A methionine on a surface loop of the chemotaxis protein CheW, from an unclassified Leptospira, offers a binder a flexible, oily handhold. Around it lie valine-rich strands, an acidic loop and a short helix. All structures and outcomes here are computed, so they predict binding and do not measure it.

The target sequence is: MSSDKEDNQYLIFLLEQEAFGLPILKIKEIIEHTEITRVPMMPKFIPGVINLRGNVVPVVDLNSRFYNIPTKINRKTCIIILESELEDSKIDVGVLVDIVNEVVEINEVEAAPTFGSTLKLEFVEGIGKIDDKFVVILNIDTVLDIRELTEWTEQEKALSTE

The starting design, a 94-residue helical minibinder, is: QSEEEYAELSEEQLGAFVFLLFLAAKGQISESSIRRRLRTRAGLDDDAADEIIEDFEEAAEGVETNEEVAEFLAEMMPRFRRRYRRLRRRRRRR

The two are predicted to dock like this:
């Protein structure tokens, strides 16, 4: 019963005035922004790490990842803490967003159109409908997966064997 | 011909490995996970991977504050790069 209710609940947040959703069951906590310690040689969409109760948590900046524009830090800026898959391990990842709005119930998430989207389809779980508006539901594992930093290794291996 | 098995890692990929090695040294991800990634994605055999993992564990001891983490990562990046390039060269010679 409780799992049924939480399975259709999503946290709504904003990036550059556009609404996005994440499954509430994947969210461990939401904290206000805190100083991010820069990590050298990481892609621009991973500005660095934070220390969360003694654990080092990498931070993904979704404005940077989607729009190539760093998030503007202010009083409303939040970090959403999520659990991401890293092959056979699990890792906490922070997601920097402009503002967190609310948790809403979305009963049906439909497949995203294959054209007309500015986001990579691999980042999109689907499209939800809230009252007469559509919200992009993000695929947590592909959006937050820092293994993208090493996926060229798979592609480079294929090229090397050709 | 011998170089075709594993393409050379980019600077961003080297940085990602340094970061993952730090997380493993702090116990936040498993050593088996990083060992496997070093083997499958960086082309390092288990002995080479174990040496690197142990080096990071020793160097990360006592690293706790944000400033210490940043200094650790900046210091370890060139060390890992040199080690990776040396070990990759040895693998190709065999």
């Amino acid at each position: 019963m409780s799992s049924d209710k939480e399975d259709n609940q999503y946290l709504i947040f904003l990036l550059e005035q556009e609404a996005f959703g994440l499954p509430i069951l994947k969210i461990k906590e939401i904290i206000e922004h805190t100083e991010i310690t820069r990590v050298p040689m990481m892609p621009k969409f991973i500005p660095g790490v934070i220390n969360l109760r003694g654990n080092v948590v990498p931070v993904v900046d979704l404005n940077s990842r989607f729009y190539n524009i760093p998030t503007k830090i202010n009083r409303k800026t939040c970090i959403i803490i999520l659990e991401s898959e890293l092959e056979d391990s699990k890792i906490d990842v922070g997601v920097l967003v402009d503002i967190v709005n609310e948790v809403v119930e979305i009963n049906e998430v439909e497949a995203a159109p294959t054209f007309g989207s500015t986001l990579k389809l691999e980042f999109v779980e689907g499209i939800g409908k809230i009252d007469d508006k559509f919200v992009v539901i993000l695929n947590i594992d592909t959006v937050l997966d820092i293994r993208e930093l090493t996926e060229w290794t798979e592609q480079e291996k294929a090229l090397s064997t050709e | 011909q011998s170089e075709e098995e594993y393409a050379e890692l980019s600077e961003e990929q080297l940085g990602a490995f340094v970061f993952l090695l730090f997380l493993a040294a702090k116990g936040q991800i498993s050593e088996s996970s990083i060992r496997r990634r070093l083997r499958t994605r960086a082309g390092l055999d288990d002995d080479a991977a174990d040496e690197i993992i142990e080096d990071f564990e020793e160097a990360a001891e006592g690293v706790e504050t944000n400033e210490e983490v940043a200094e650790f990562l900046a210091e370890m990046m060139p060390r890992f790069r040199r080690r990776y390039r040396r070990l990759r060269r040895r693998r190709r010679r065999r």

The binder's helix 1 lays F19 against target M42, V49, V56 and P58. Helix 2 points arginines at target E87 and T150, while helix 4 runs along target T37, V39 and M41. Each variant mutates the template, the best binder so far.

A70Q: no predicted change in binding. The alanine, in binder helix 4, only grazes target T37 and R38. Glutamine reaches far enough to rest on T37, but this brings no evident benefit, and the starting design remains the template.

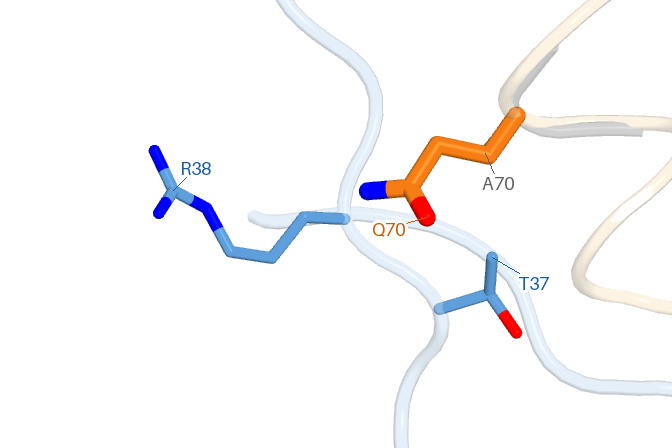
A70Q near target T37 and R38, with the old side chain gray, the new one orange and target residues blue. Dashes in these pictures mark polar contacts in a single prediction; only those that persist from model to model count as bonds in the text.

Relative to the template, L73A seems to leave predicted complex formation unaffected. Shortening this helix 4 leucine removes most of its contact with target V39. Binder N66 meanwhile gains contact with target I50 and N51, which may offset the loss. The mutation is not kept.

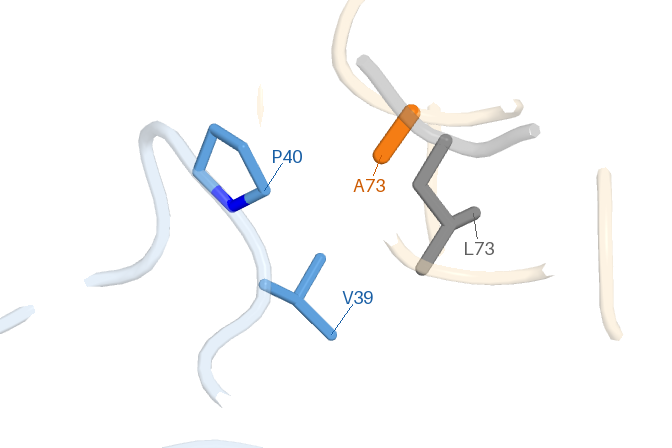
L73A beside target V39 and P40.

Here S33E raises predicted binding greatly. The serine, in binder helix 2, hardly reaches target L86 and D88. Glutamate lies along that loop and hydrogen-bonds to the backbone of E87, D88 and S89. An acid beside an acidic loop looks unpromising, but backbone NH groups are good partners for a carboxylate, and these bonds probably outweigh repulsion from D88. This variant becomes the template.

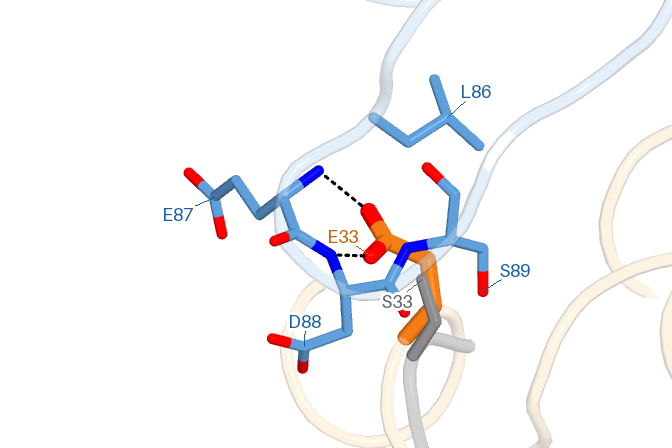
S33E at the target loop of L86, E87, D88 and S89.

Following E8K, F19R, L20E and N66D, predicted binding is greatly reduced. The variant cannot be placed reliably on the target, so only the old contacts can guide us. Binder F19 and L20 both meet target I146, and F19 also covers the hydrophobic patch around V49. Burying charges there is a plausible cause, though the other mutations may contribute. The template stays.

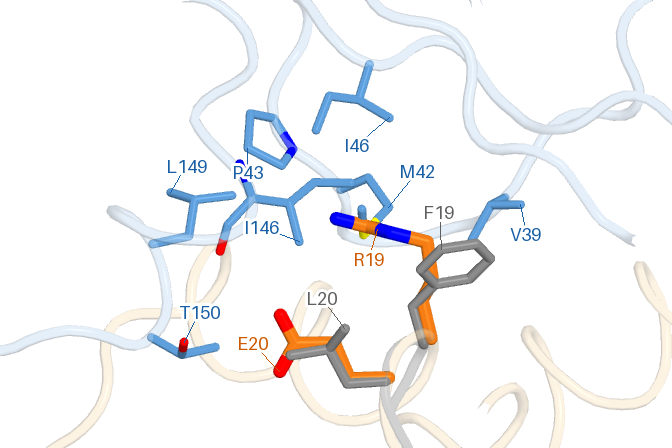
F19R and L20E near target M42, I46, I146 and L149, with the variant laid onto the template's pose.

The next variant combines E12R, L73V and M77A, and it appears to enhance modeled binding greatly. In binder helix 1, arginine keeps the glutamate's contact with target P43. In helix 4, valine meets target P40 as well as V39, and alanine still touches M41. Smaller side chains may let this helix settle closer, and arginine may suit the acidic target, but their effects cannot be separated. All three are carried forward.

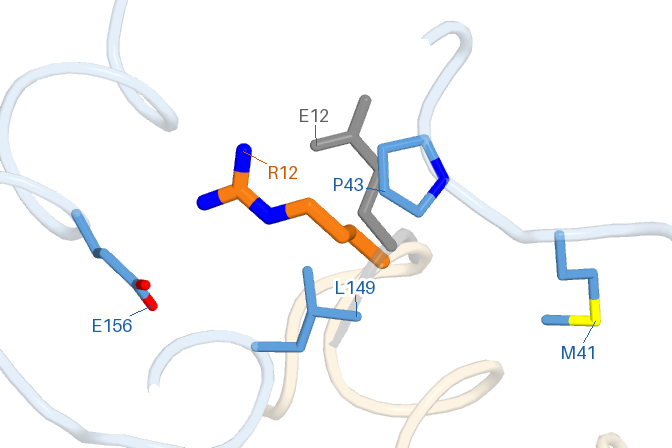
E12R with target M41, P43, L149 and E156.

With E5Q, F19Y, S32A and V69I, the binder is predicted to bind much less readily. Tyrosine keeps most of F19's neighbors but loses target V56, and I69 also loosens from V56. A32 gains contact with target D88, while Q5 makes no lasting contact. A hydroxyl may be unwelcome in the oily patch, though F19Y is not tested alone. The variant is dropped.

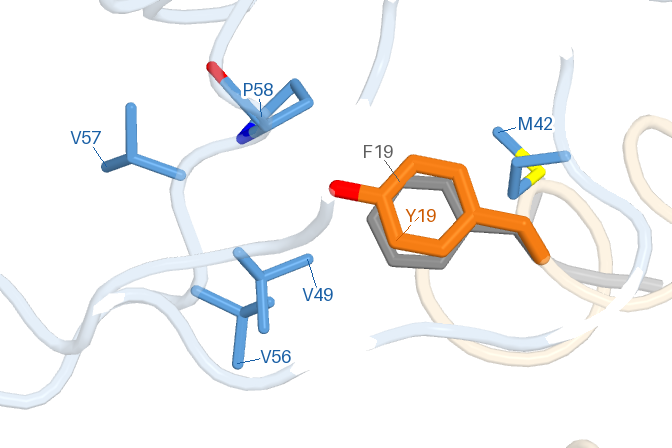
F19Y among target M42, V49, V56 and P58.

G15M, S30Q and A77W: a much worse binder by prediction, with no dependable placement on the target. In the template, binder G15 and A77 lie by target M41, and S30 hydrogen-bonds to D88 and S89. Every replacement is larger, so crowding is a reasonable guess. None is kept.

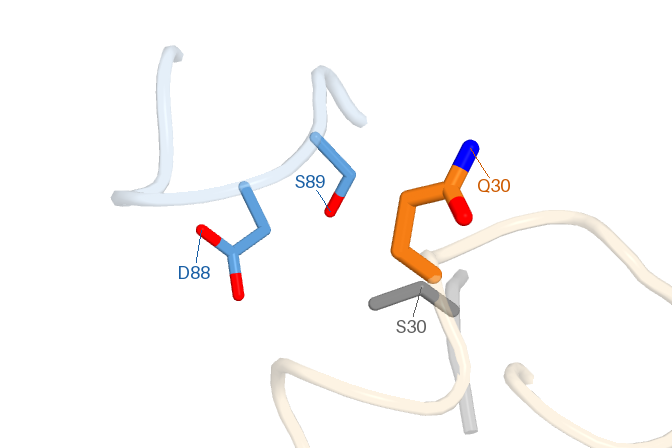
S30Q beside target D88 and S89.

Relative to the template, E8W, Q28L, E33R and R36H seem to strongly disfavor the predicted complex. Binder R33 forms a salt bridge with target E87 but gives up the glutamate's backbone hydrogen bonds. H36 loses the bridges to E87 and D88, and L28 loses a hydrogen bond to the V56 backbone. W8 newly meets target E156, apparently too little compensation, and the template stands.

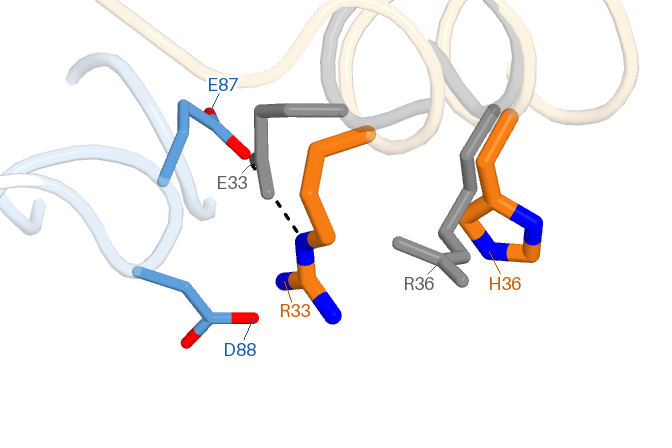
E33R and R36H near target E87 and D88, with the old binder laid onto the new pose.

Here E5D, E8D and R36K keep predicted binding steady. Lysine preserves the arginine's salt bridges to target E87 and D88, suggesting that either positive side chain can serve. Binder positions 5 and 8 sit in a loop that at most brushes the target. The template is unchanged.

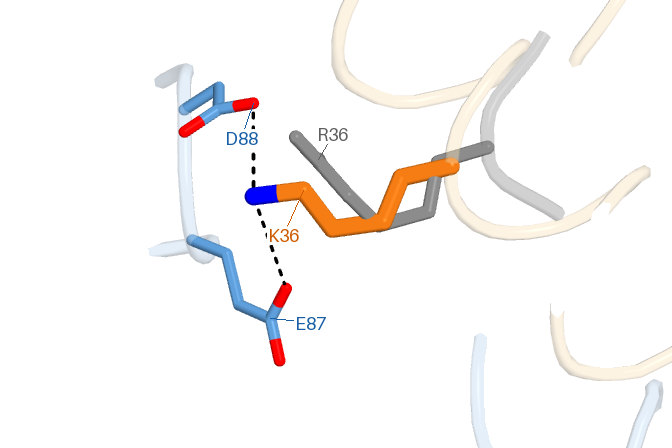
R36K facing target E87 and D88.

Following E33K, R36Y, R37L and A74N, predicted binding falls sharply. Binder K33 pairs with target E87, but loses the backbone hydrogen bonds and approaches the like charge of R147. Y36 drops its salt bridges, L37 cannot hydrogen-bond to target R147 or T150, and N74 remains marginal. Removing E33 and the charge at 36 together again looks costly, and the variant is set aside.

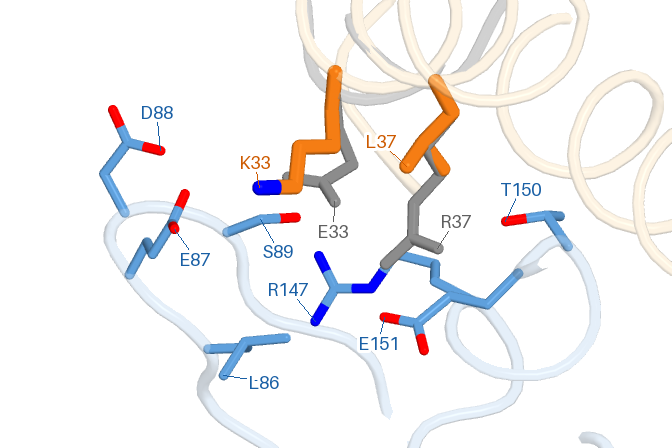
E33K and R37L near target E87, D88, R147 and T150.

What is modeled next is S2Y, L14Q, S30T and N66R, and the combination appears to impair binding. At binder position 66, in helix 4, arginine extends the asparagine's contacts and adds a salt bridge to target E35. T30 keeps its bond to the D88 backbone, and Y2 stays clear of the target. However, Q14 largely lets go of target M41, and binder F19 and L23 lose contact with V56 and I91, respectively. These hydrophobic losses may outweigh the new bridge. The template is retained.

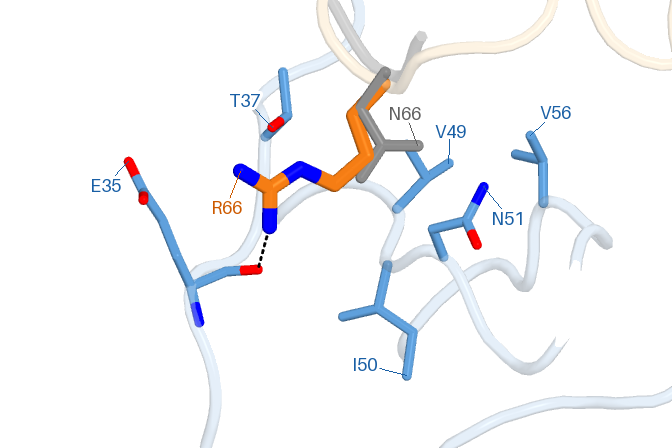
N66R with target E35, T37, V49, I50 and N51.

Given Q1R, E5A, Q13Y and N66S, the binder is expected to bind less readily. Binder Q13 skims the target around T150, whereas tyrosine settles against P43, F45 and W152. S66 loses a hydrogen bond to target T37, and R1 and A5 make no lasting contact. The whole binder shifts, perhaps to accommodate the ring, and F17 and R37 lose their hold on target T150. The variant is not kept.

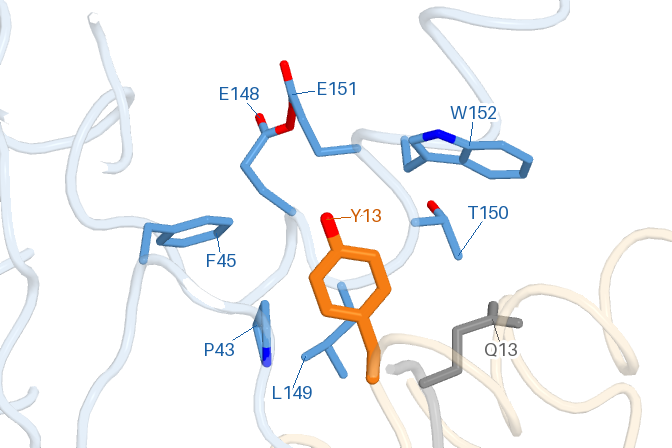
Q13Y near target P43, F45, T150 and W152.

A16G, L23F, N66P and E68Q: a better binder, as predicted. In binder helix 1, phenylalanine adds target P58 to the leucine's contacts with V56 and I91, while glycine loosens from L149. Proline, often comfortable near the start of a helix, trades a hydrogen bond to target T37 for broader contact with I50, N51 and V56. Q68 stays off the interface. Fuller coverage of the strands is a likely explanation, although no mutation is isolated. This is the new template.

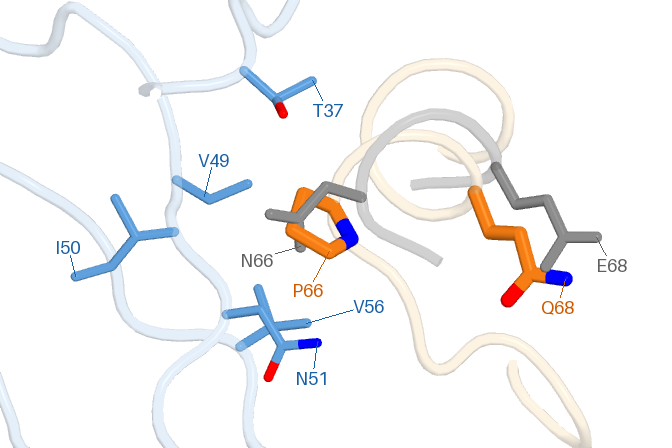
N66P and E68Q, with target T37, V49, I50, N51 and V56.

Relative to this template, E64T seems to leave the predicted complex as favorable as before. Both side chains, in a binder loop, only skirt target G54 and V56, so there is little to gain or lose. E64 stays.

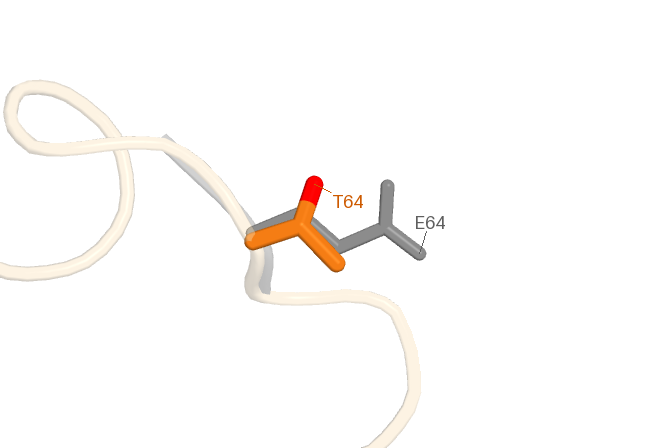
E64T, with no target residue close enough to be drawn.

Here E8F, G16M, I29S and E64H lower predicted binding greatly. Binder M16 pushes in among target M42, P43, I46 and I146, where glycine took almost no room. Binder R12 loses its hydrogen bonds to target L149 and E151 and its salt bridge to E156. The other mutated positions have little contact before or after, so methionine may be wedging helix 1 out of place. The variant is discarded.

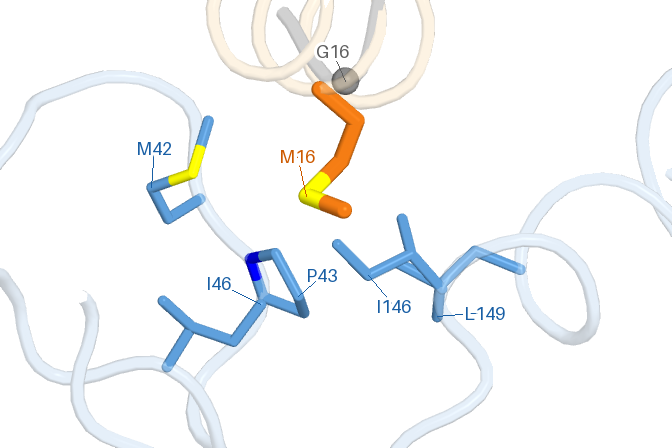
G16M among target M42, P43, I46, I146 and L149.

Following F17H, R37W and P66V, predicted binding is essentially unaltered. Binder H17 still rests on target T150, and V66 keeps the proline's contacts. W37 gives up polar bonds to target T150 and E151 but lies against L86 and R147, which may compensate. The template remains.

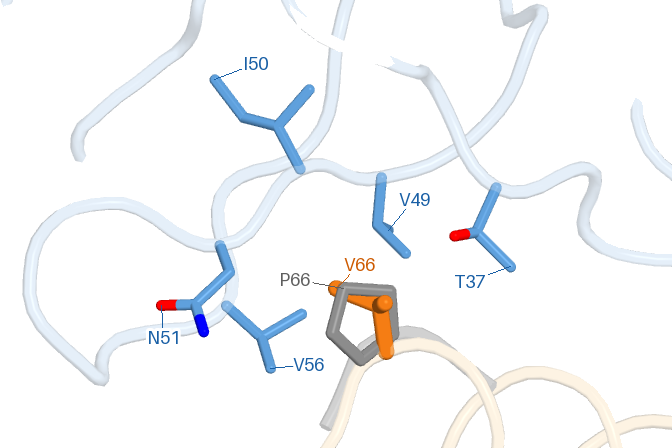
P66V against target T37, V49, I50, N51 and V56.

The best design overall carries E12R, A16G, L23F, S33E, N66P, E68Q, L73V and M77A, and is predicted to bind far better than the start.

Its sequence is: QSEEEYAELSERQLGGFVFLLFFAAKGQISESEIRRRLRTRAGLDDDAADEIIEDFEEAAEGVETPEQVAEFVAEMAPRFRRRYRRLRRRRRRR

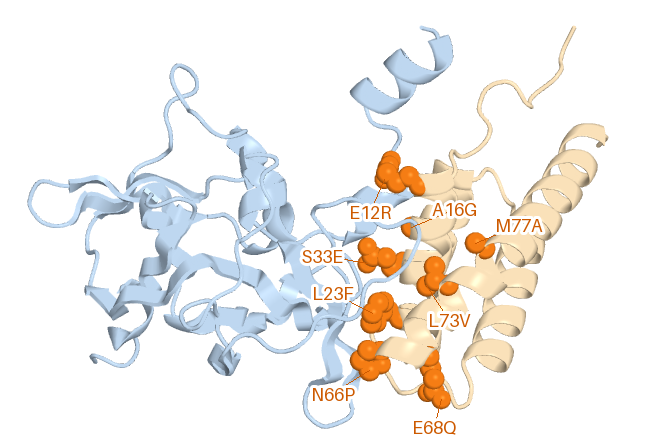
The final complex, with the target pale blue, the binder pale orange and side chains that differ from the start as orange spheres.

The predictions favor a hydrophobic center: phenylalanines at binder positions 19 and 23 over target M42, V49, V56, P58 and I91, with leucine at 20 against I146. They favor proline or valine at 66 on the strands, compact side chains at 73 and 77 by target V39 and M41, and little bulk at 15 and 16.

At the polar rim, glutamate at binder position 33 has the clearest support. It first engages the acidic loop's backbone, and in the final model it pairs with target R147. Arginine or lysine at 36 suits target E87, and arginine at 12 reaches E156, while 37 and 64 appear more tolerant. Judging from variants with several mutations, the changes to avoid are charged or polar groups in the hydrophobic center, large residues crowding target M41 and M42, and the combined loss of the acid at 33 and the positive charge at 36.